# Mutations in a minibinder designed against a Stella GNAT family acetyltransferase

The target was an N-acetylglutamate synthase-like GNAT family acetyltransferase from Stella.

Target sequence: MIAGLRRATAVDATRVAALVDRSYGHYVARIGQKPYPMTVDYAEAIQAMRGFVVEREHRLVGFLLLEATRDHMMVENVAIDPGHQGTGMGRALMELAEAEALGAGLTELRLYTHQMMTENQAIYRRLGYVEYERKVVGGRPRVYMCKTLSRRHV

Starting minibinder sequence: MRVRDILSEEEYEAFLDWLNDEGVGYRDFEPDSEEEEDELLREILELLKELGFEGFEEYREYVESQ

Computed backbone of the complex, before any changes:
């Protein structure tokens, strides 16, 4: 249970964009351009996809954006406020993504990360993701990863 | 051989400080044991080599010069 978790709506868009800017801004120097999440129109994305925010003391401190397809769930974004890192929220949001995929009848999650975000690649590998493709998209070298989920019977 | 045994104490602390300042990275997926921490850090260093950096120090200098 993530305290303050709720579905995102279009009225959250400005605050989500601000959270993404705080969470990804340091990557600009590392990769020499804005990470893709800092370029997204979140009003449109939230309306088209399945979004969640974590709100605490009237601030958005977490964001998860998912897109269900016919055969997999795409984790489009996971963002944590810098002041709330190291609290387990990132792990909890990725666990939510898995639960949402299973609840939608999907057993595969997919995501990508910028090639220079090596710590994120390592984290996703530890969470059970495996690389399946590398591709330059919009000038951004991406590492695409997937995880197959198992259902447990009691 | 652990990453702590490969890097000087100063280099190791700088590596952890850098990782703790990054977005959704290391801090949110805190390892359950010292062994898991070492495996994660080793994997990051190996990914840096795949990118063409000799090690963390060269990578840090590149990032700081951008």
């Amino acid at each position: 249970m993530i305290a303050g978790l709720r579905r995102a709506t279009a009225v959250d868009a400005t605050r989500v964009a601000a959270l993404v800017d705080r969470s990804y801004g340091h990557y600009v120097a590392r990769i020499g351009q804005k990470p893709y999440p800092m370029t997204v129109d979140y009003a449109e994305a939230i309306q088209a996809m399945r979004g969640f925010v974590v709100e605490r003391e009237h601030r958005l401190v977490g964001f998860l954006l998912l897109e269900a397809t016919r055969d997999h769930m795409m984790v489009e974004n996971v963002a944590i406020d810098p002041g709330h890192q190291g609290t387990g929220m990132g792990r909890a949001l990725m666990e939510l993504a898995e639960a949402e995929a299973l609840g939608a009848g999907l057993t595969e999650l997919r995501l990508y990360t910028h090639q220079m975000m090596t710590e994120n690649q390592a984290i996703y590998r530890r969470l059970g993701y495996v690389e399946y493709e590398r591709k330059v998209v919009g000038g951004r070298p991406r590492v695409y990863m997937c995880k197959t989920l198992s259902r447990r019977h009691v | 051989m652990r990453v702590r045994d490969i890097l000087s104490e100063e280099e190791y602390e700088a590596f952890l400080d850098w990782l703790n300042d990054e977005g959704v990275g290391y801090r949110d997926f805190e390892p359950d044991s010292e062994e898991e921490e070492d495996e994660l850090l080793r994997e990051i260093l190996e990914l840096l080599k795949e990118l063409g950096f000799e090690g963390f120090e060269e990578y840090r200098e590149y990032v700081e010069s951008q």

All structures and binding changes described here were predicted by computation, and none was observed experimentally.

Round 1. When F29S and Y59W were introduced, the predicted complex was far weaker than that of the starting design, which remained the reference. Binder Phe29 had rested on target Gly90, Arg91, Met94, Ile123 and Leu127, and binder Tyr59 had hydrogen-bonded to target Arg30. The variant could not be placed reliably. Serine would cover little of that largely nonpolar patch, but its effect could not be separated from that of the tryptophan.

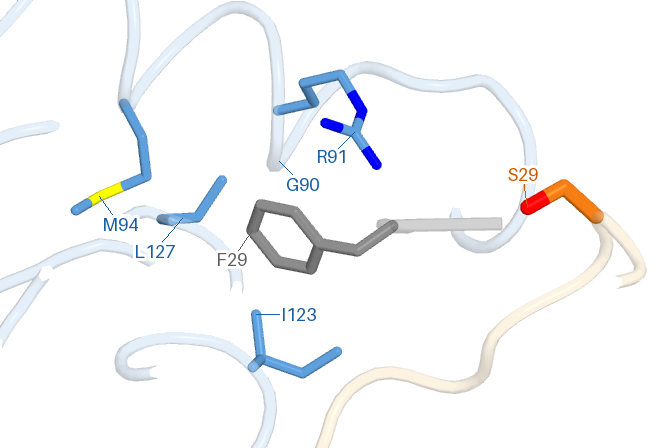
F29S overlaid on the reference pose near target Arg91, Met94, Ile123 and Leu127, with the old side chain gray, the new one orange and target residues blue. In every panel, a dashed line is a polar contact in that particular model; only those that persist from model to model count as bonds in the text.

Round 2. E22Y with Y59N was predicted to weaken binding, and the pair was dropped. In the reference, Glu22 of binder helix 1 only grazed target His26, Arg30 and Glu119, whereas Tyr59 of binder helix 4 lay against target Arg30 and Met116. No dependable pose emerged, so the loss could not be traced to either mutation.

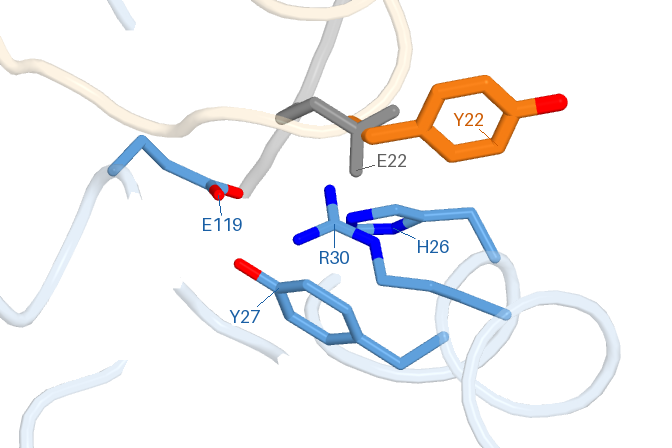
E22Y overlaid on the reference pose, with target His26, Tyr27, Arg30 and Glu119.

Round 3. For E43D, L48I and V63I together, the computed outcome was positive for binding, and this variant became the reference. In binder helix 3, Asp43 stayed peripheral, while Ile48 settled against target Thr118, which leucine had scarcely reached. Binder Ile63, in helix 4, kept valine's contact with target Arg30 and added Met116. Binder Tyr59 gained a hydrogen bond to target Thr118, although binder Glu50 lost its salt bridge to target Arg134. Closer nonpolar packing plausibly contributed.

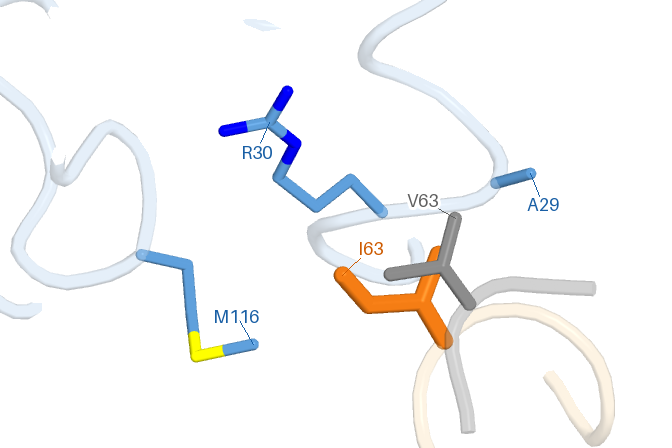
V63I with target Ala29, Arg30 and Met116.

Round 4. With F29L, the modelled complex was weaker, and the reference was kept. Leucine in this binder loop met the same target residues as phenylalanine, namely Arg91, Ile123 and Leu127, while contacts elsewhere were both gained and lost. The larger, flat ring may have covered the patch better, though the contacts alone did not establish this.

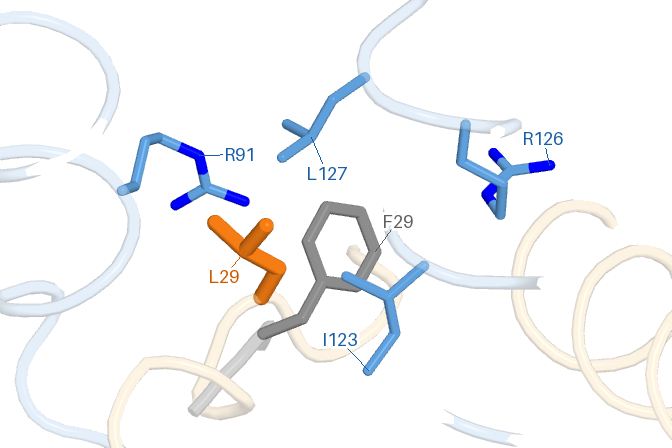
F29L with target Arg91, Ile123, Arg126 and Leu127.

Round 5. Y59L was predicted to leave binding about unchanged and was not carried forward. Binder Tyr59 had hydrogen-bonded to target Arg30, Thr118 and the Met116 backbone, whereas leucine merely brushed Met116. New contacts may have compensated: binder Glu50 paired with target Arg134, and binder Leu51 and Gln66 met target Thr118 and Ala29, respectively.

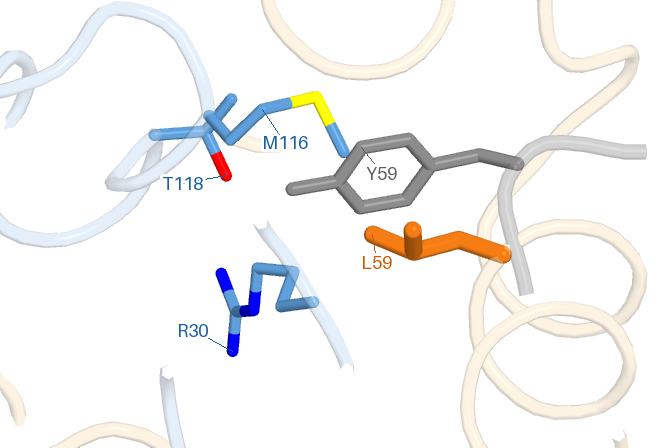
Y59L with target Arg30, Met116 and Thr118.

Round 6. The computed effect of D32Q with E50I was negative for binding, and neither was kept. Binder loop position 32 stayed at the fringe of target Arg91. Binder Glu50, in helix 3, had lain loosely beside target Arg125 and Arg134, while isoleucine made no lasting contact. Both mutations removed an acid near arginines, so reduced electrostatic attraction was a possible cause.

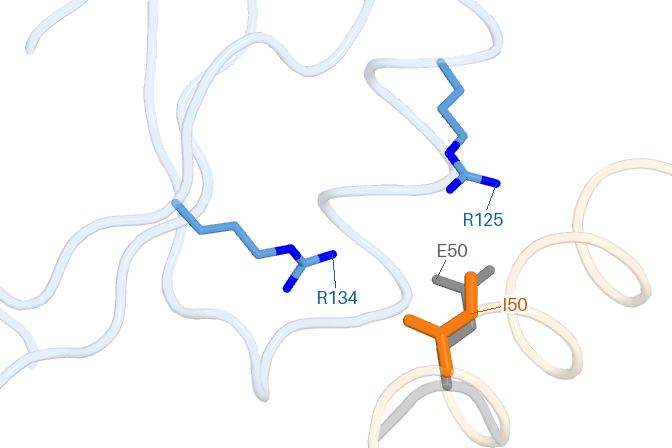
E50I with target Arg125 and Arg134.

Round 7. When I44S and I63Q were introduced, the predicted complex was much weaker, and the reference stood. Binder Ile44, in helix 3, had leaned on target Glu119, and binder Ile63 on target Arg30 and Met116. The variant had no reliable pose. Charged side chains also offer nonpolar stems for packing, which the polar replacements may have suited poorly, but their separate effects were unresolved.

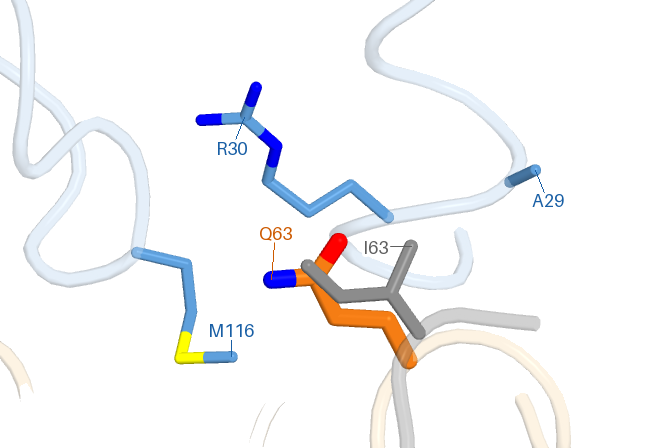
I63Q with target Ala29, Arg30 and Met116.

Round 8. E22D was predicted to weaken binding and was discarded. Binder Glu22 had made backbone hydrogen bonds with target His26 and Arg30. Aspartate kept the bond to His26 and lay against that residue, but lost the link to Arg30. Because the charge was conserved, the result suggested that side-chain length or local helix geometry mattered.

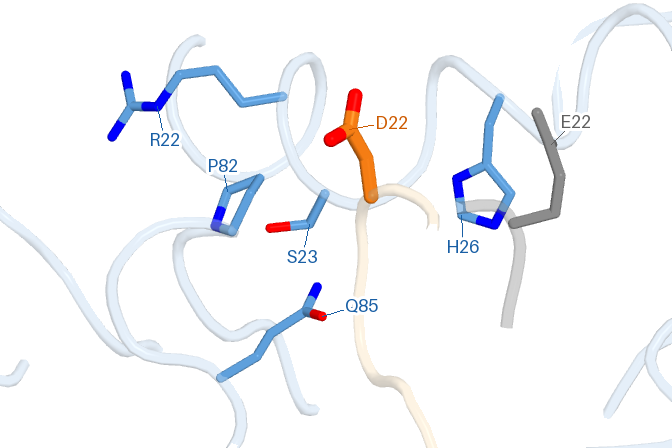
E22D with target Ser23, His26, Pro82 and Gln85, the earlier binder overlaid on the new pose.

Round 9. For G25L with D28A, the computed outcome was favorable for binding, and both entered the reference. Gly25, in binder helix 2, had hardly engaged the target, whereas leucine reached target Asn120, Ile123 and Tyr124. Binder Ala28 retained aspartate's contact with target Ile80 and formed a main-chain hydrogen bond with target Gly90. Leucine probably filled vacant space, although this round alone could not apportion the gain.

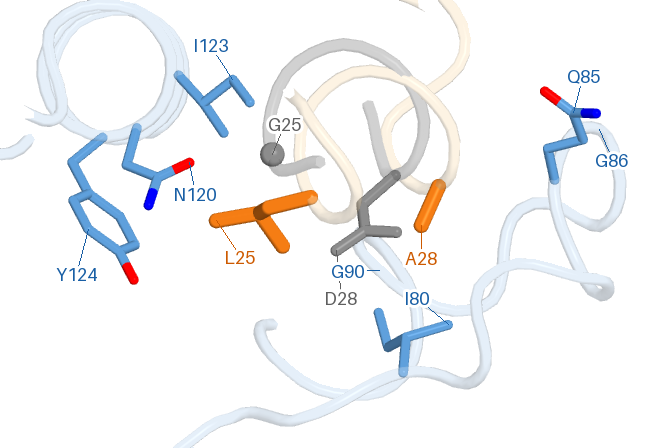
G25L and D28A with target Ile80, Gly90, Asn120, Ile123 and Tyr124.

Round 10. With D32S, L51R and I63L, the modelled complex was weaker, and all were rejected. Binder position 32 remained marginal. Binder Leu51, in helix 3, had rested on target Gln115 and Met116; arginine hydrogen-bonded to target Gln121 and the Gln115 backbone, but brought positive charge close to target Arg134. Binder Leu63 lacked isoleucine's contact with target Met116, and binder Tyr59 lost its bond to target Arg30. Repulsion or poorer coverage of Met116 could have been responsible.

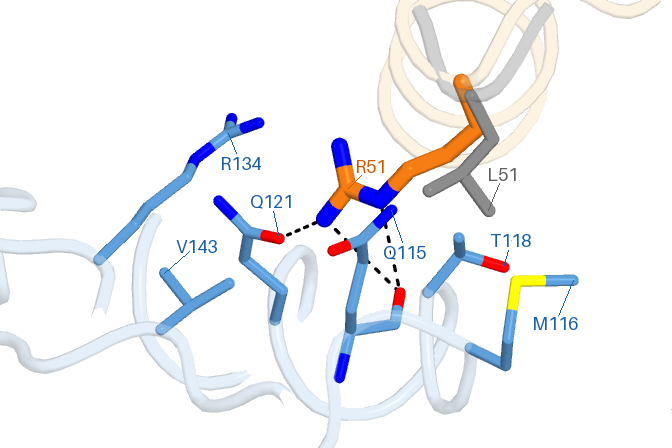
L51R with target Gln115, Met116, Thr118, Gln121 and Arg134.

Round 11. A28D was predicted to strengthen binding and was adopted. The restored binder aspartate now hydrogen-bonded to the backbone of target Gly86, Thr87, Gly88 and Gly90, where alanine had bonded only to Gly90. Glycine-rich loops often present amide groups that suit a carboxylate, a likely explanation here. The new reference differed from that of round 3 only by G25L, which indicated that leucine was beneficial in its own right.

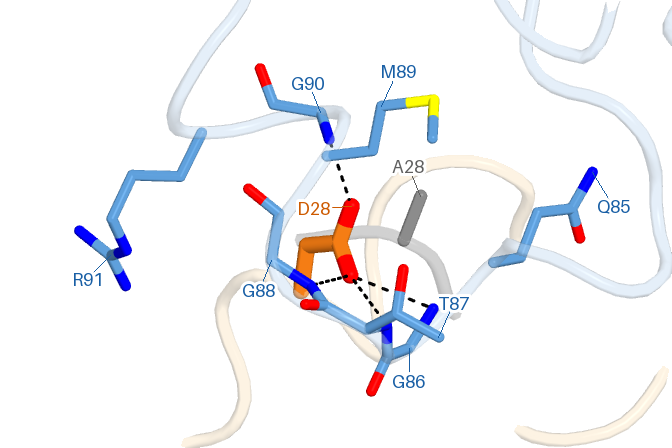
A28D with the target residues from Gln85 to Arg91.

Round 12. The computed effect of L19A with E22L was strongly negative for binding, and the reference was retained. In binder helix 1, alanine lost the contact that Leu19 had made with target Glu119. Binder Leu22 still touched target His26, but lacked glutamate's backbone hydrogen bond to it and the salt bridge to target Arg30. Either mutation, or both, could have caused the decline.

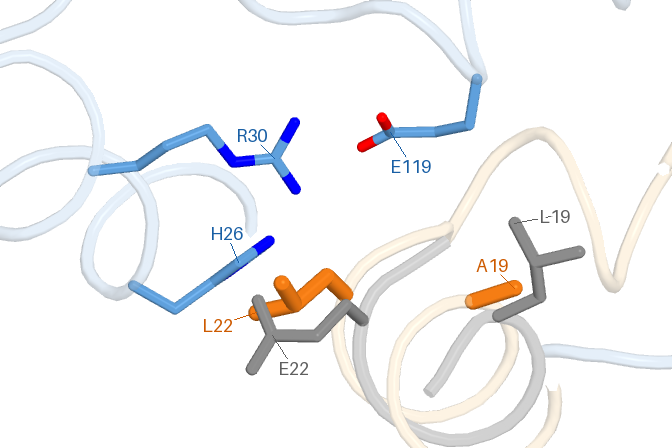
L19A and E22L with target His26, Arg30 and Glu119.

Round 13. When I63V was introduced, the predicted complex was weaker, so isoleucine stayed. Binder Val63 still met target Arg30 but fell short of Met116, and binder Tyr59 lost its hydrogen bond to target Thr118. This reversal isolated one mutation from round 3 and suggested that isoleucine's extra carbon helped it span Arg30 and Met116. Shape probably mattered too, since leucine had also missed Met116.

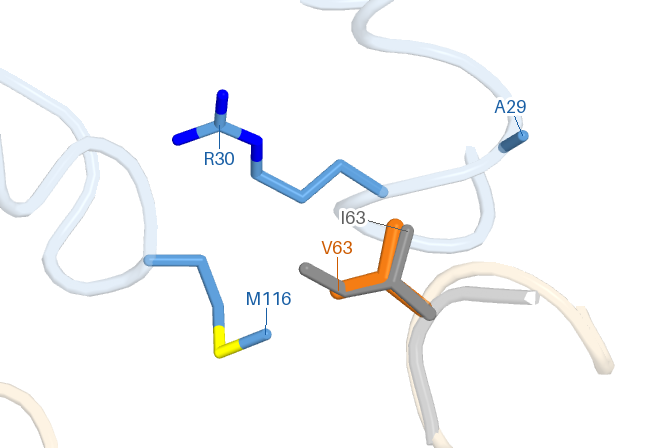
I63V with target Ala29, Arg30 and Met116.

Round 14. E22F, L25A and L40F together were predicted to weaken binding greatly and were not kept. Binder Phe22 lacked the salt bridge to target Arg30, and binder Ala25 gave up leucine's packing against target Ile123 and Tyr124. In binder helix 3, Phe40 added target Ile123 to leucine's contacts with Ala122 and Arg126. The losses offered a plausible explanation, although a cost from the bulkier Phe40 could not be excluded.

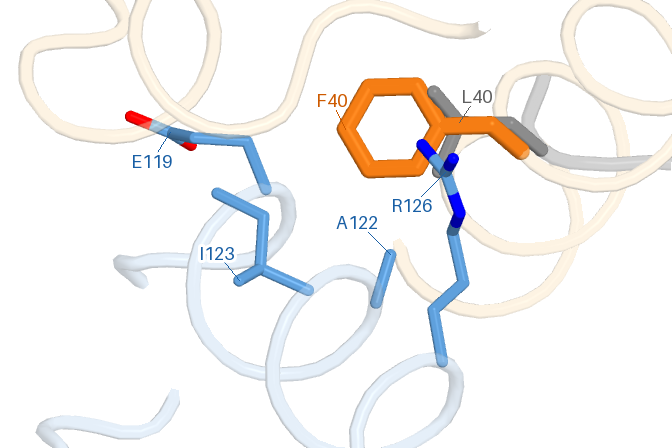
L40F with target Glu119, Ala122, Ile123 and Arg126.

Round 15. For Y59F, the computed outcome was sharply negative for binding, and tyrosine was retained. Binder Phe59 still lay on target Met116, but lost its packing on Thr118 and the hydrogen bonds to target Arg30, Thr118 and the Met116 backbone. Those bonds could not be the whole explanation, because Y59L had shed them at little predicted cost in an earlier reference. A ring without its hydroxyl may have left polar groups unsatisfied, while the smaller leucine allowed compensating adjustments.

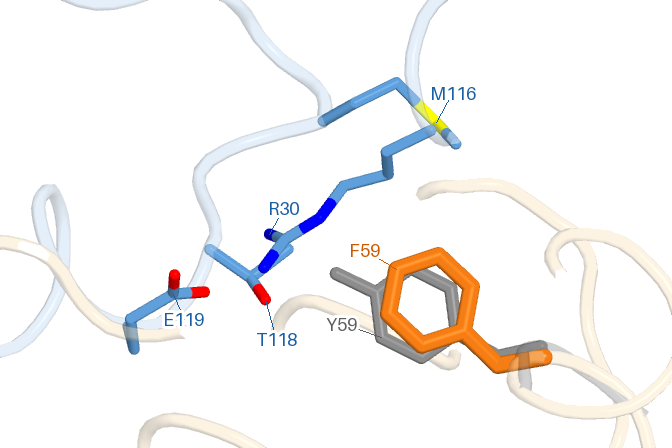
Y59F with target Arg30, Met116, Thr118 and Glu119.

Round 16. With V24P and E30P, the modelled complex was tighter, and the variant became the reference. In binder helix 2, Pro24 extended valine's contact with target Tyr27 to His26 and Gln85. Binder loop position 30 had no persistent target contact before or after. Binder Leu25 and Leu40 gained target Asn120 and Ile123, respectively, and binder Glu22 exchanged its salt bridge to target Arg30 for a backbone hydrogen bond. Broader packing or stiffening by either proline may have helped.

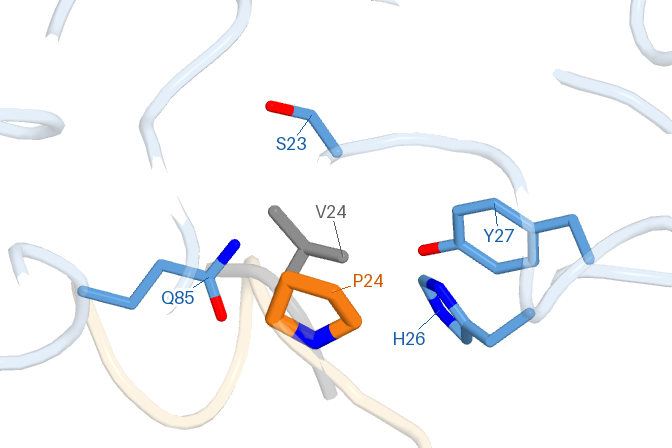
V24P with target Ser23, His26, Tyr27 and Gln85.

Round 17. E36Q was predicted to leave binding essentially unchanged and was not adopted. Glu36, in binder helix 3, had lain against target Arg126 and formed a salt bridge with it, whereas glutamine only skimmed it. Binder Glu39 also paired with this arginine, which may have made the charge at position 36 dispensable.

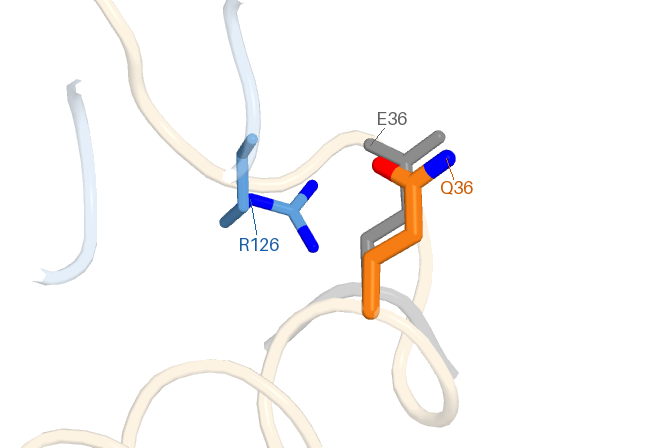
E36Q with target Arg126.

Round 18. The computed effect of L40A with Q66W was strongly unfavorable for binding, and the reference stood. Binder Leu40 had covered target Ala122, Ile123 and Arg126, a surface that alanine hardly reached. At the binder's C terminus, Trp66 rested on target Ala29 and Gly32 but lacked glutamine's hydrogen bonds to the backbone of target Ala29 and Arg30. Lost packing and lost polar contacts were both possible causes.

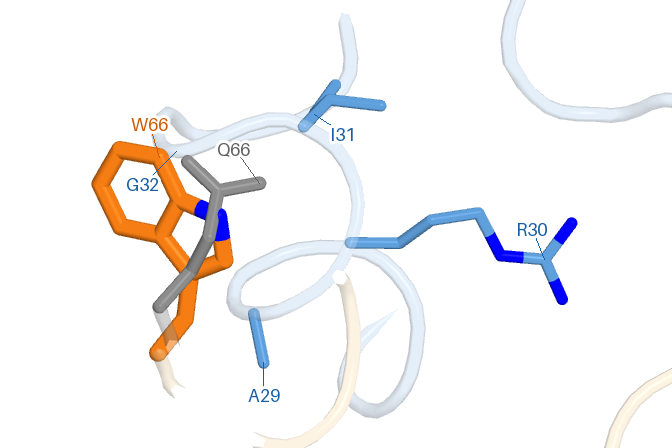
Q66W with target Ala29, Arg30, Ile31 and Gly32.

The best design overall was that of round 16, carrying V24P, G25L, E30P, E43D, L48I and V63I. It was predicted to bind far better than the starting design, and its interface was modelled with confidence.

Final minibinder sequence: MRVRDILSEEEYEAFLDWLNDEGPLYRDFPPDSEEEEDELLRDILELIKELGFEGFEEYREYIESQ

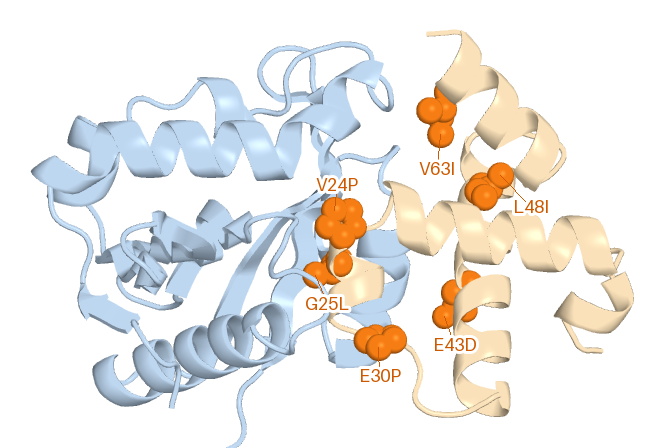
The whole final complex, with the target pale blue, the binder pale orange and side chains that differ from the start shown as orange spheres.

The predictions favored nonpolar coverage of the target helix from Thr118 to Leu127, notably by leucine at binder position 25 and phenylalanine at 29. Binder Leu19, Leu40, Ile44, Leu47 and Ile48 also lined this helix, though none was tested alone. Around target Arg30 and Met116, the preferred binder residues were isoleucine at 63, which reached both, and a hydrogen-bonding tyrosine at 59, where leucine was tolerated in an earlier reference. Aspartate was favored at binder position 28, facing the target's glycine-rich loop, and glutamate at 22, beside target His26 and Arg30. Prolines at binder positions 24 and 30 were favored as a pair. Binder acids complemented target Arg126 and Arg134, although the one at position 36 was replaceable.

The predictions argued against F29L, E22D, I63V and especially Y59F. With less certainty, because the mutations came in combination, they also disfavored small or polar residues at the binder's nonpolar contacts, hydrophobic replacements for binder Glu22, Glu50 or Gln66, and positive charge beside target Arg134.